# Tracing substitutions in a nanobody against a helix-turn-helix regulator

The target was a helix-turn-helix transcriptional regulator from Herpetosiphonaceae.

Target sequence: MDTVGQLINDLFQTHRKPDGKEYTHKEIFLATGGAIDPSYLSRLRHDKIPNPGRETLLALCRVFKVPPSYFFPELEHLAEGAPEPTTPQLQFRLALRASRLQPDVQEKLEQLFRALQGEDK

Starting nanobody, numbered sequentially along the chain: EVQLVESGGGLVQTGGSLRLSCTASGSISSFNGMGWYRQVPGTQYELVAGILSSGSTKYEDSVKGRFTISRDNAKNTLYLQMNSLKPEDTGMYYCAGNLRGSLRLSWGQGTQVTVSS

In silico complex, binder last:
């Protein structure tokens, strides 16, 4: 199971600047309007803060453009009205999110995955 | 949508001072944070100094104590006061700002700073 720090590290690796480099912690500080101090972000990424606050996670969601569920993947199967996916569906969805492909590419790959699961019976 | 225009670069001797200005076409309150980046010849862009709408600032270690970032909301202008300039400060300086809720930057066109020995 990924830690919050690992989930944050994945965001930096997949949501890079146009030149291919990761954002610096001071750049995140500016983008979040000061919600996440650079030293606090370093501690988050090194798993020194086991239960980060709600506002910290929301600030990361806003600037990285990910839904709040990104930080709680273990709860996706408790979603209201959604069928409980088997392990293959969950693994594929998590792999798409870890890949950090553009959202439209992720959507197309998810559509292909559903088609390959033999849904024409 | 918000355009940024830098000015104030130039040639100065070691130990000298320059003041860079960055004027926005719209309200600078549309930015969560603003900053100055520089590109030293043969190197990558680096954030030199940043400022939030609250006035809170961050500086690159090599400029701390010599450079001061400030903003004038009434004039929609961001400033960088550069004192005790060194040859290693030579580079192209860019004004940039983060729109609210975004990692994307609006960039200016840059202004050249050259520090002679």
């Amino acid at each position: 199971m990924d830690t919050v720090g690992q989930l944050i590290n994945d965001l930096f690796q997949t949501h890079r600047k146009p030149d291919g480099k990761e954002y610096t912690h001071k750049e995140i500080f500016l983008a979040t309007g000061g919600a996440i101090d650079p030293s606090y972000l370093s501690r988050l990424r090194h798993d020194k803060i086991p239960n980060p606050g709600r506002e910290t996670l929301l600030a990361l969601c806003r600037v990285f453009k990910v839904p709040p569920s990104y930080f709680f993947p273990e709860l996706e199967h408790l979603a209201e009205g959604a069928p409980e996916p088997t392990t293959p569906q969950l693994q594929f969805r998590l792999a798409l999110r870890a890949s950090r492909l553009q959202p439209d590419v992720q959507e197309k790959l998810e559509q292909l995955f559903r088609a390959l699961q033999g849904e024409d019976k | 949508e918000v355009q940024l225009v830098e000015s104030g670069g130039g040639l100065v001797q070691t130990g000298g001072s320059l003041r860079l200005s960055c004027t926005a076409s719209g309200s600078i309150s549309s930015f969560n944070g603003m900053g100055w980046y520089r590109q030293v010849p043969g190197t990558q862009y680096e954030l030199v100094a940043g400022i939030l709408s609250s006035g809170s600032t961050k500086y690159e270690d090599s400029v701390k104590g010599r450079f001061t970032i400030s903003r004038d909301n009434a004039k929609n202008t961001l400033y960088l006061q550069m004192n005790s300039l060194k040859p290693e400060d030579t580079g192209m300086y860019y004004c940039a700002g983060n729109l609210r809720g975004s990692l994307r930057l609006s960039w200016g066109q840059g202004t050249q700073v050259t520090v002679s020995s």

All the structures and binding outcomes here were predicted by computation, and none was measured.

## G33S, G50F and N98L

We began with G33S, G50F and N98L in the binder, and predicted affinity decreased sharply. In the parent sequence, meaning the best design so far, binder G33 made a backbone-to-backbone hydrogen bond with target L30. Binder G50 grazed that same leucine, and N98 rested against target A31. The variant could not be placed reliably on the target. Added bulk may have crowded this helix, but no single substitution could be blamed.

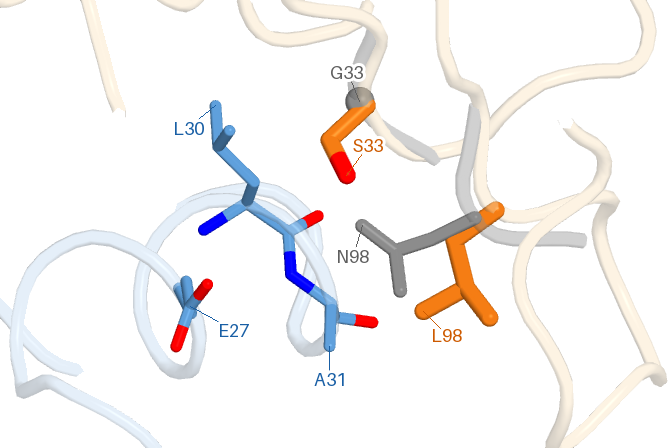
N98L and G33S are overlaid on the parent pose, with old side chains gray, new ones orange, and target E27, L30 and A31 blue. In every panel, a dashed line is a polar contact in that particular model; the text goes by what most predictions agree on, which may be fewer bonds.

## G50Y, G101Y and L103F

The combination of G50Y, G101Y and L103F was computed to be strongly unfavorable. In the parent's CDR3 loop, the G101 backbone had hydrogen-bonded to target K65, while L103 nestled against target Y23, V63 and F64. No convincing complex emerged for the variant. Phenylalanine kept position 103 hydrophobic, so the trouble may have been its shape, or the rings that replaced the glycines.

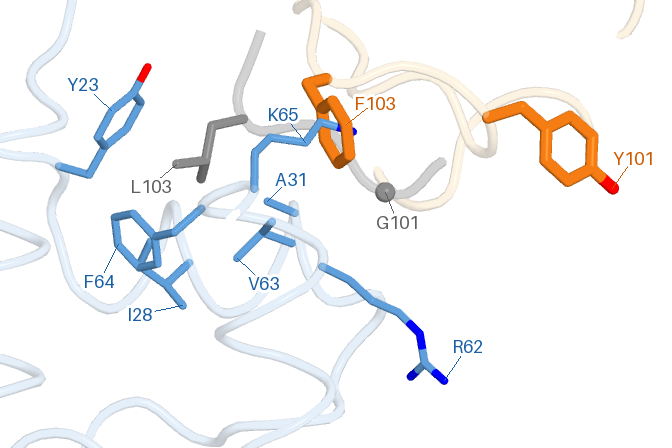
G101Y and L103F are superimposed on the parent pose near target Y23, V63, F64 and K65.

## G50E, L52V and L103N

With G50E, L52V and L103N, predicted affinity decreased steeply. Binder L52, in CDR2, had covered target F29, L30, G33 and G34. The variant shortened that side chain, introduced a charge near target L30 and offered a polar amide to the hydrophobic patch around target V63. Any of these could have hurt, and the modeled pose was too uncertain to say which.

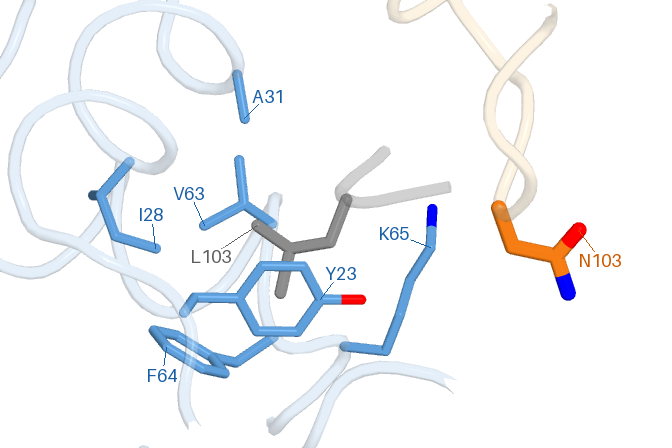
L103N is laid onto the parent pose beside target Y23, V63 and F64.

## N32S and N98H

Pairing N32S with N98H was computed to be highly unfavorable. Both asparagines had met target A31: binder N32 hydrogen-bonded to its backbone and also leaned on target G33, while N98 lay against the alanine. The variant had no dependable pose. A histidine ring might have fitted poorly beside the helix, though this pair did not separate the two effects.

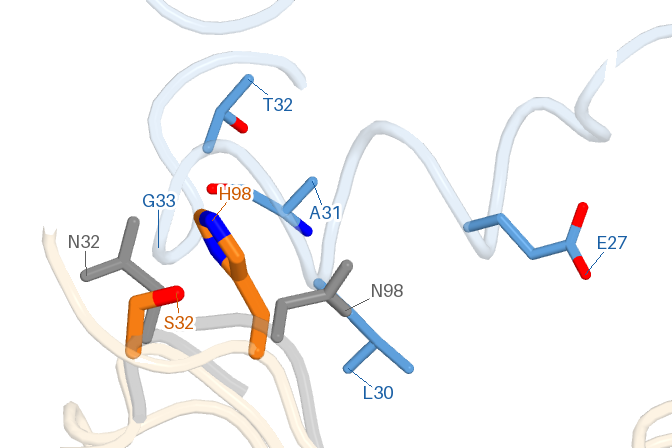
N32S and N98H are overlaid on the parent pose near target L30, A31 and G33.

## Y59G and S102W

Y59G and S102W brought a large decrease in predicted affinity. Binder Y59 had used its backbone to hydrogen-bond with target K26, and S102 had only brushed target A31. Glycine could in principle keep that bond, but might have loosened the strand, while tryptophan needed far more room than serine. Without a trustworthy complex, both ideas remained conjecture.

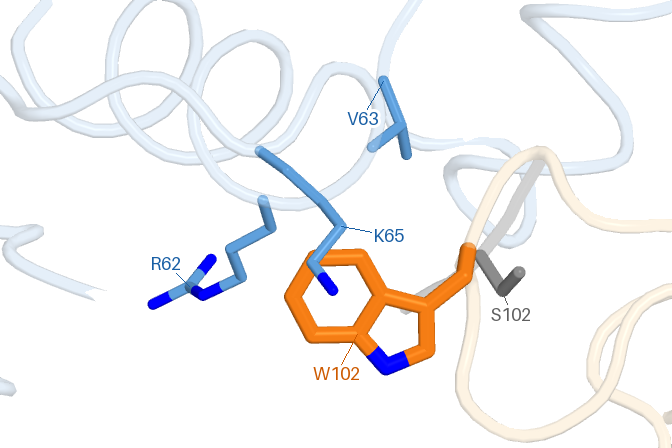
S102W is shown with target R62, V63 and K65.

## K58I and S102T

The variant carrying K58I and S102T was computed to be favorable. Binder K58 had lain against target F29 and P38 and formed a salt bridge with target D37. Isoleucine gave up the salt bridge, kept both packing partners and added target K26. Binder T102 only skimmed target A31 and K65. Elsewhere, binder N32 lost its packing against target G33, and G101 its hydrogen bond to target K65.

A branched hydrocarbon plausibly suited the phenyl ring, proline and lysine stem around position 58, although T102 may also have contributed. Both substitutions entered the parent sequence.

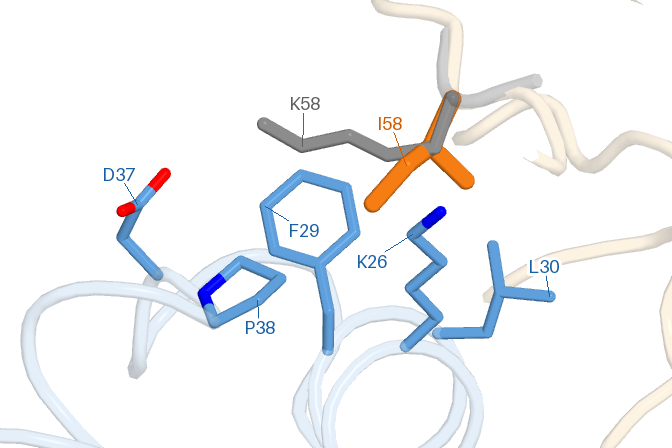
K58I is shown among target K26, F29, D37 and P38.

## N32P and N98G

Predicted affinity decreased when N32P and N98G were made in this new parent. Binder N32 had hydrogen-bonded to the backbone of target A31, and N98 had packed against that residue. Neither replacement held a lasting contact, consistent with proline having no hydrogen-bond donor and glycine no side chain. A new hydrogen bond from binder Y37 to target E27 apparently did not compensate.

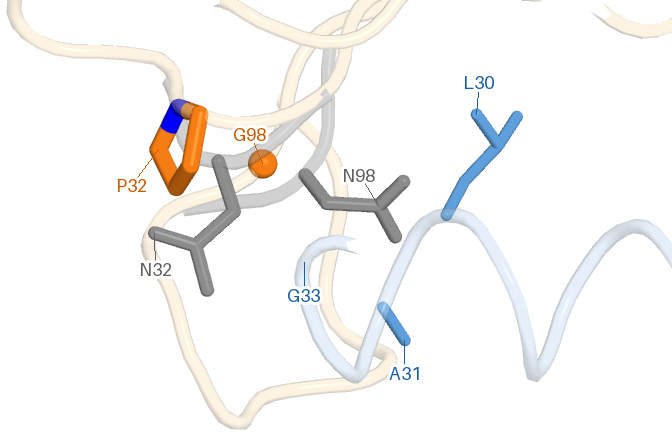
N32P and N98G appear beside target L30, A31 and G33.

## G33L and I58T

Together, G33L and I58T were computed to be very unfavorable. Binder G33 had lightly touched target L30, and I58 had sat against target K26, F29 and P38. The variant found no well-defined position on the target. Leucine may have been too large for the glycine's place, and threonine offered less nonpolar surface than isoleucine.

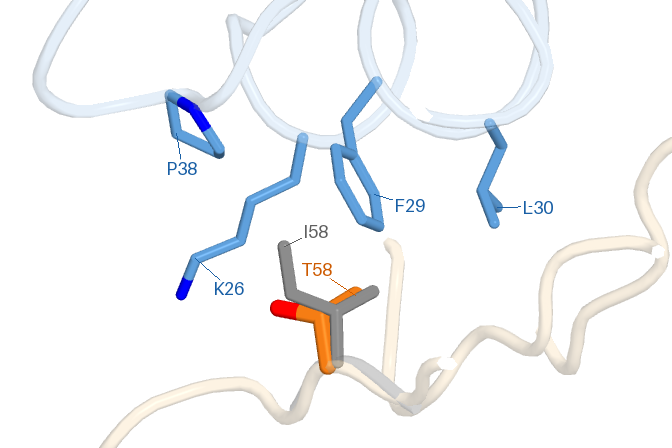
I58T is superimposed on the parent pose near target K26, F29 and P38.

## L52Y and L103Y

Exchanging two leucines through L52Y and L103Y decreased predicted affinity greatly. Each had occupied a largely nonpolar patch, L52 around target F29 and L30, and L103 against target Y23, I28, V63 and F64. Tyrosine's rigid ring and polar tip might have disturbed either site, but there was no reliable pose in which to check.

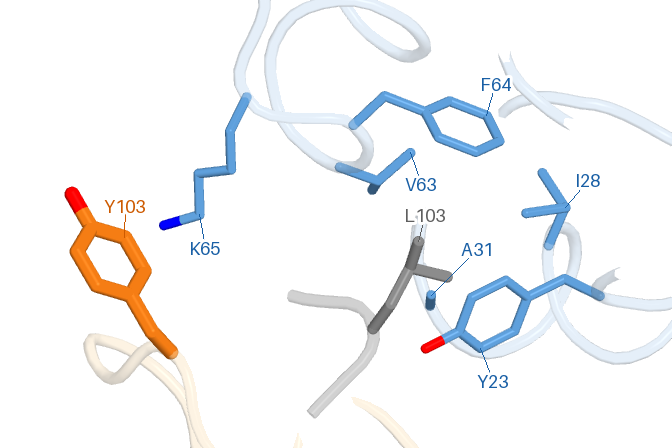
L103Y is laid onto the parent pose among target Y23, I28, V63 and F64.

## G50D and I58L

G50D with I58L was computed to be markedly unfavorable. The new contacts could not be established. Leucine preserved the hydrophobic character facing target F29 and P38, albeit with different branching, whereas aspartate put a charge where glycine had just reached target L30. Every variant that enlarged position 50 fared badly, suggesting limited room, though each carried other substitutions too.

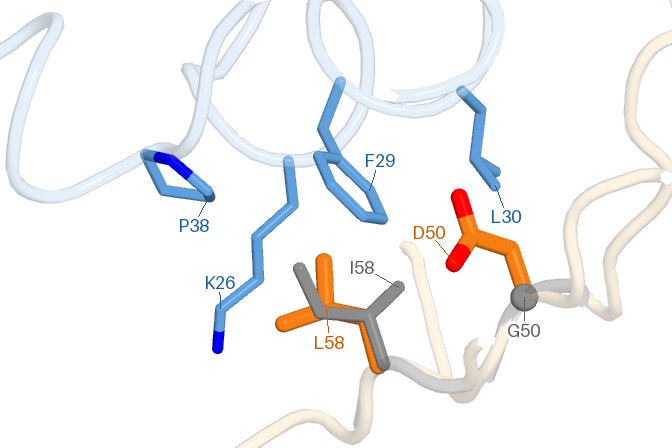
I58L and G50D are overlaid on the parent pose beside target K26, F29, L30 and P38.

## N32K and L52W

After N32K and L52W, predicted affinity decreased substantially. The parent had approached the end of a target helix closely, with binder N32 bonding to the backbone of target A31 and L52 lying across target F29, L30, G33 and G34. Two larger side chains may have obstructed that approach, although the variant's placement was uncertain.

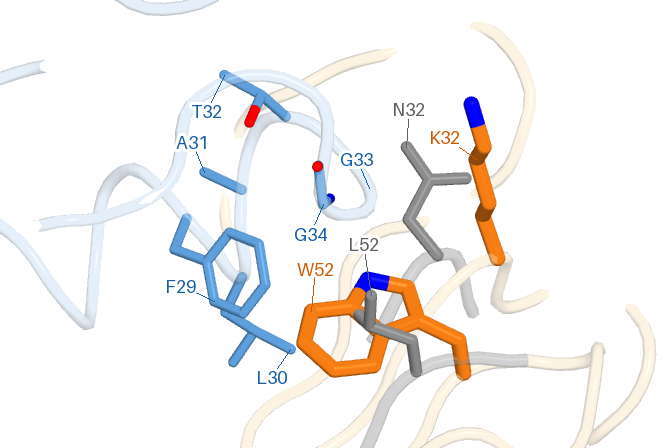
L52W and N32K are shown with target F29, L30, A31, G33 and G34.

## G101N and L103P

The pair G101N and L103P was computed to be strongly unfavorable. Binder G101 had only grazed target A31 and V63, whereas asparagine packed against target R62. Binder Y37 also gained a hydrogen bond to target E27. However, proline at 103 kept only target Y23 and V63, losing I28 and F64. Poorer coverage of this hydrophobic patch, perhaps with a constrained loop, probably outweighed the gains.

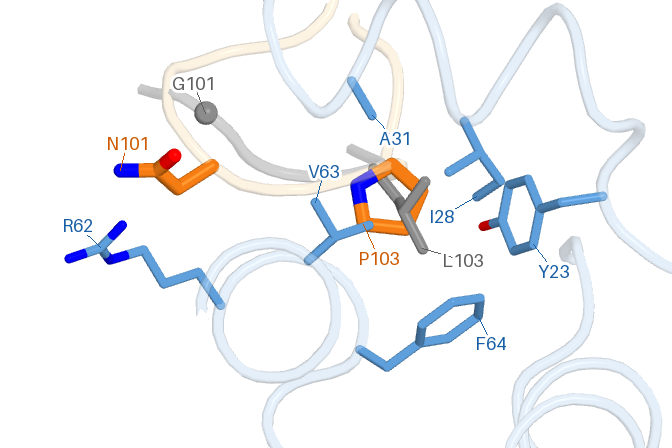
L103P and G101N appear with target Y23, I28, R62, V63 and F64.

## Y59W and L103P

Combining Y59W with L103P decreased predicted affinity by a wide margin. No credible pose showed whether the backbone bond from binder position 59 to target K26 survived. The proline shared with the previous variant made the loss of L103's packing a reasonable suspect, without clearing the tryptophan.

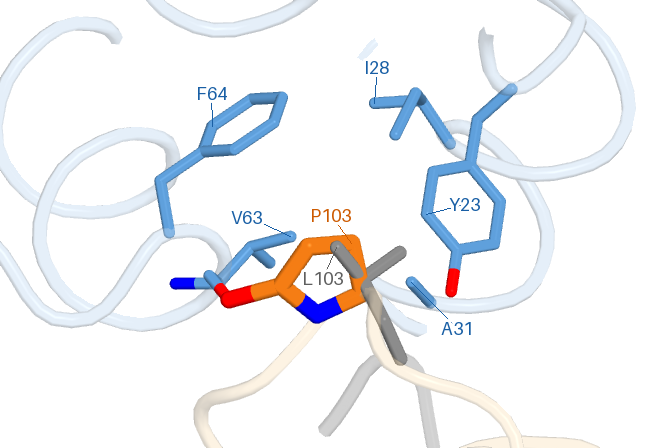
L103P is shown near target Y23, I28, V63 and F64.

## G33R and L103I

The G33R and L103I variant was computed to be highly unfavorable. Arginine put a long, charged side chain where binder G33 had brushed target L30. Isoleucine was as hydrophobic as leucine, but branched closer to the backbone and might have fitted target Y23, I28, V63 and F64 less well. The complex was too poorly defined to distinguish these explanations.

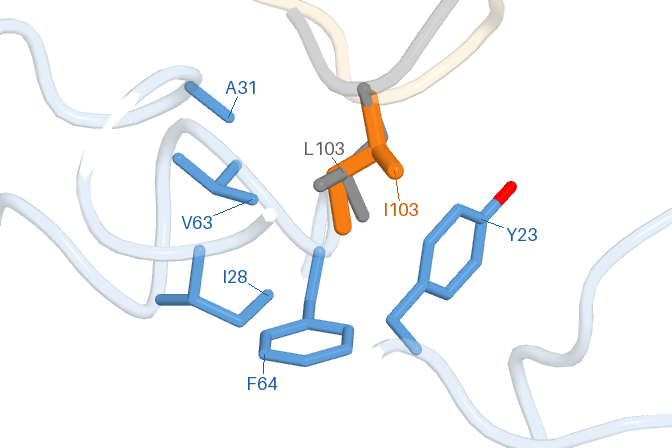
L103I appears beside target Y23, I28, V63 and F64.

## Y59I, G101A and L103Y

Predicted affinity decreased with Y59I, G101A and L103Y. Binder I59 retained the backbone hydrogen bond to target K26, so that bond did not require tyrosine. A101 lost glycine's light touch on target A31 and V63. Y103 lay against target R62 and V63 and bonded through its backbone to K65, leaving target Y23, I28 and F64.

Binder N32 regained its packing against target G33, while Y37 and the T102 backbone gained hydrogen bonds to target E27 and K65, respectively. These additions seemed a poor exchange for leucine's hydrophobic fit.

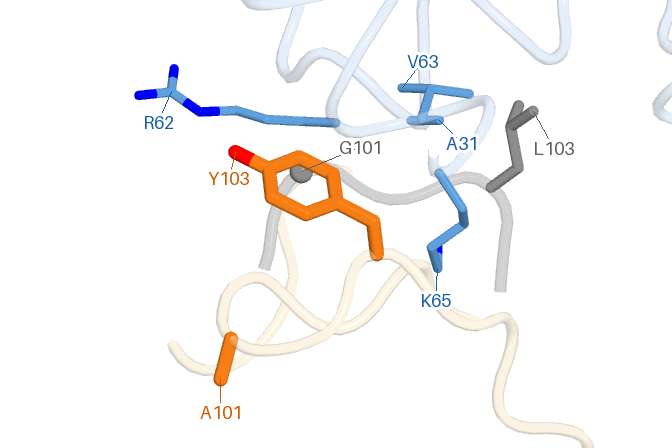
L103Y and G101A are shown near target R62, V63 and K65, with the parent binder laid onto the variant's pose.

## N32S and R104E

Predicted affinity increased with N32S and R104E. Serine's small hydroxyl side chain preserved asparagine's hydrogen bond to the backbone of target A31. Neither arginine nor glutamate at 104 held a persistent target contact, though binder Q44 gained packing against target D19.

The contacts did not clearly explain the improvement. Still, S32 was tolerated here, which cast more suspicion on N98H in the earlier pairing. Both N32S and R104E were carried forward in the parent sequence.

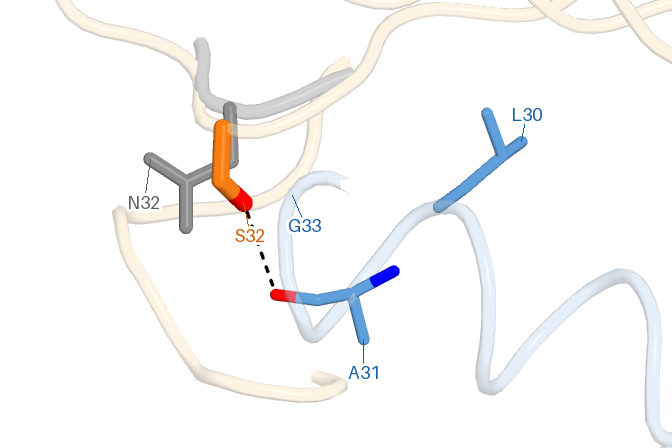
N32S is shown beside target L30, A31 and G33.

## I58F, G101I and L103E

Introducing I58F, G101I and L103E was computed to be very unfavorable. In the updated parent, binder I58 met target K26 and F29, G101 skimmed target A31, R62 and V63, and L103 sat among target Y23, I28, A31, V63 and F64. The variant could not be positioned with confidence. Burying a carboxylate in that patch would probably have been costly, and the other substitutions added bulk.

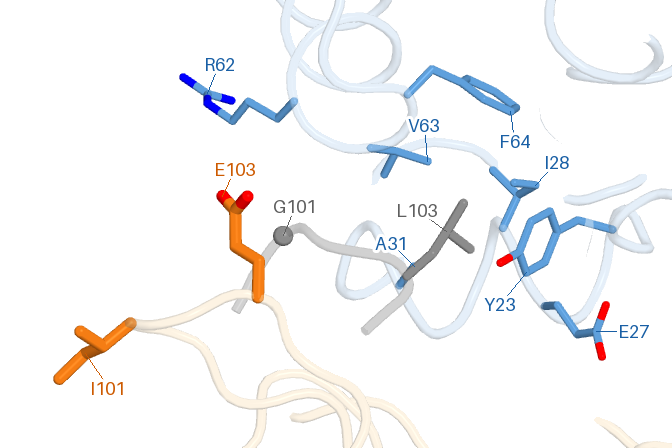
L103E and G101I are superimposed on the parent pose near target Y23, I28, R62, V63 and F64.

## S32P and N98G

S32P and N98G led to a decrease in predicted affinity. Proline lost serine's hydrogen bond to the backbone of target A31 and made only glancing contacts, while glycine lost N98's packing against that alanine. Binder L103 also lost its packing against target A31, and Q44 against target D19. Binder Y37 gained packing and a hydrogen bond with target E27, but once again holding A31 appeared to matter more.

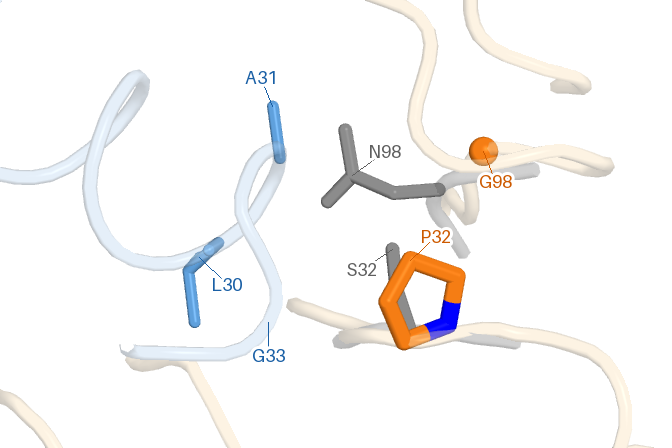
S32P and N98G appear with target L30, A31 and G33.

## L52A, S56G and T102Q

The combination of L52A, S56G and T102Q was computed to be favorable. Alanine at 52 kept target F29 and G33 but gave up L30 and G34. Binder position 56, previously without a stable contact, now brushed target F29, and Q102 touched target A31 as lightly as threonine had.

New hydrogen bonds reached the target's backbone, from binder S32 and the binder G33 backbone to target L30, and from the binder S54 backbone to target G33. Meanwhile, binder Q44 and L47 lost packing against target D19 and E27, respectively, and binder D61 lost a salt bridge with target K26. Smaller CDR2 residues may have let the backbones settle closer, though no substitution was tested alone. All three were kept.

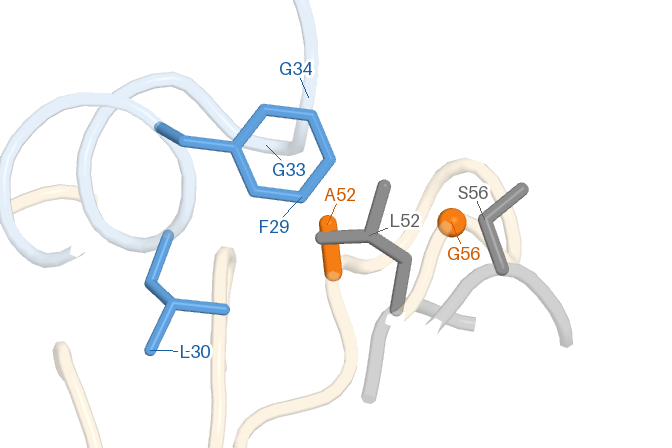
L52A and S56G are shown near target F29, L30, G33 and G34.

## N32S, L52A, S56G, K58I, S102Q and R104E together

That variant was the best design overall. Its predicted affinity had increased greatly over the start, and its interface was modeled with confidence.

Final sequence: EVQLVESGGGLVQTGGSLRLSCTASGSISSFSGMGWYRQVPGTQYELVAGIASSGGTIYEDSVKGRFTISRDNAKNTLYLQMNSLKPEDTGMYYCAGNLRGQLELSWGQGTQVTVSS

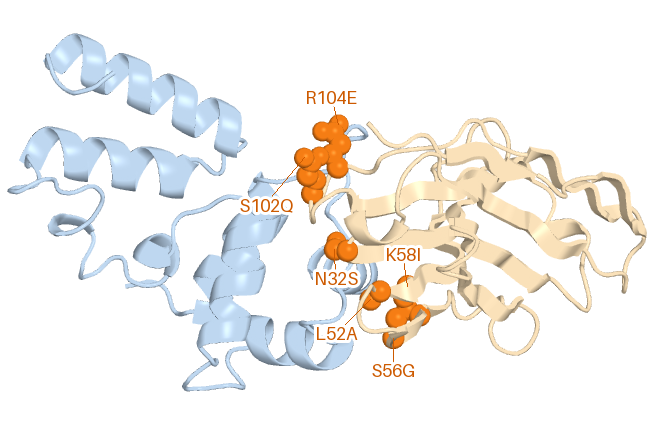
The whole final complex shows the target in pale blue and the binder in pale orange, with side chains that differ from the start as orange spheres.

So what did this target want from a binder? The predictions favored aliphatic side chains on its nonpolar patches: leucine at 103 against target Y23, V63 and F64, and isoleucine at 58 against target K26, F29 and L30. In the binder's framework, L47 added packing against target K26 and L30, and Q44 against target K21.

Around the end of the target helix, they favored small residues and hydrogen bonds to the backbone. In the binder, that meant a short donor such as serine at 32, glycine at 33, 50 and 56, and alanine at 52, with S54 bonding to target G33. Binder N98 against target A31 and the Y59 backbone bond to target K26 completed the interface.

The predictions argued against bulk or charge at binder positions 33 and 50, large aromatics at 52, proline at 32 paired with glycine at 98, and every replacement tried for L103. Because substitutions always came in groups, these preferences remained inferences, but together they favored keeping the hydrophobic anchors while leaving room for the backbones to meet.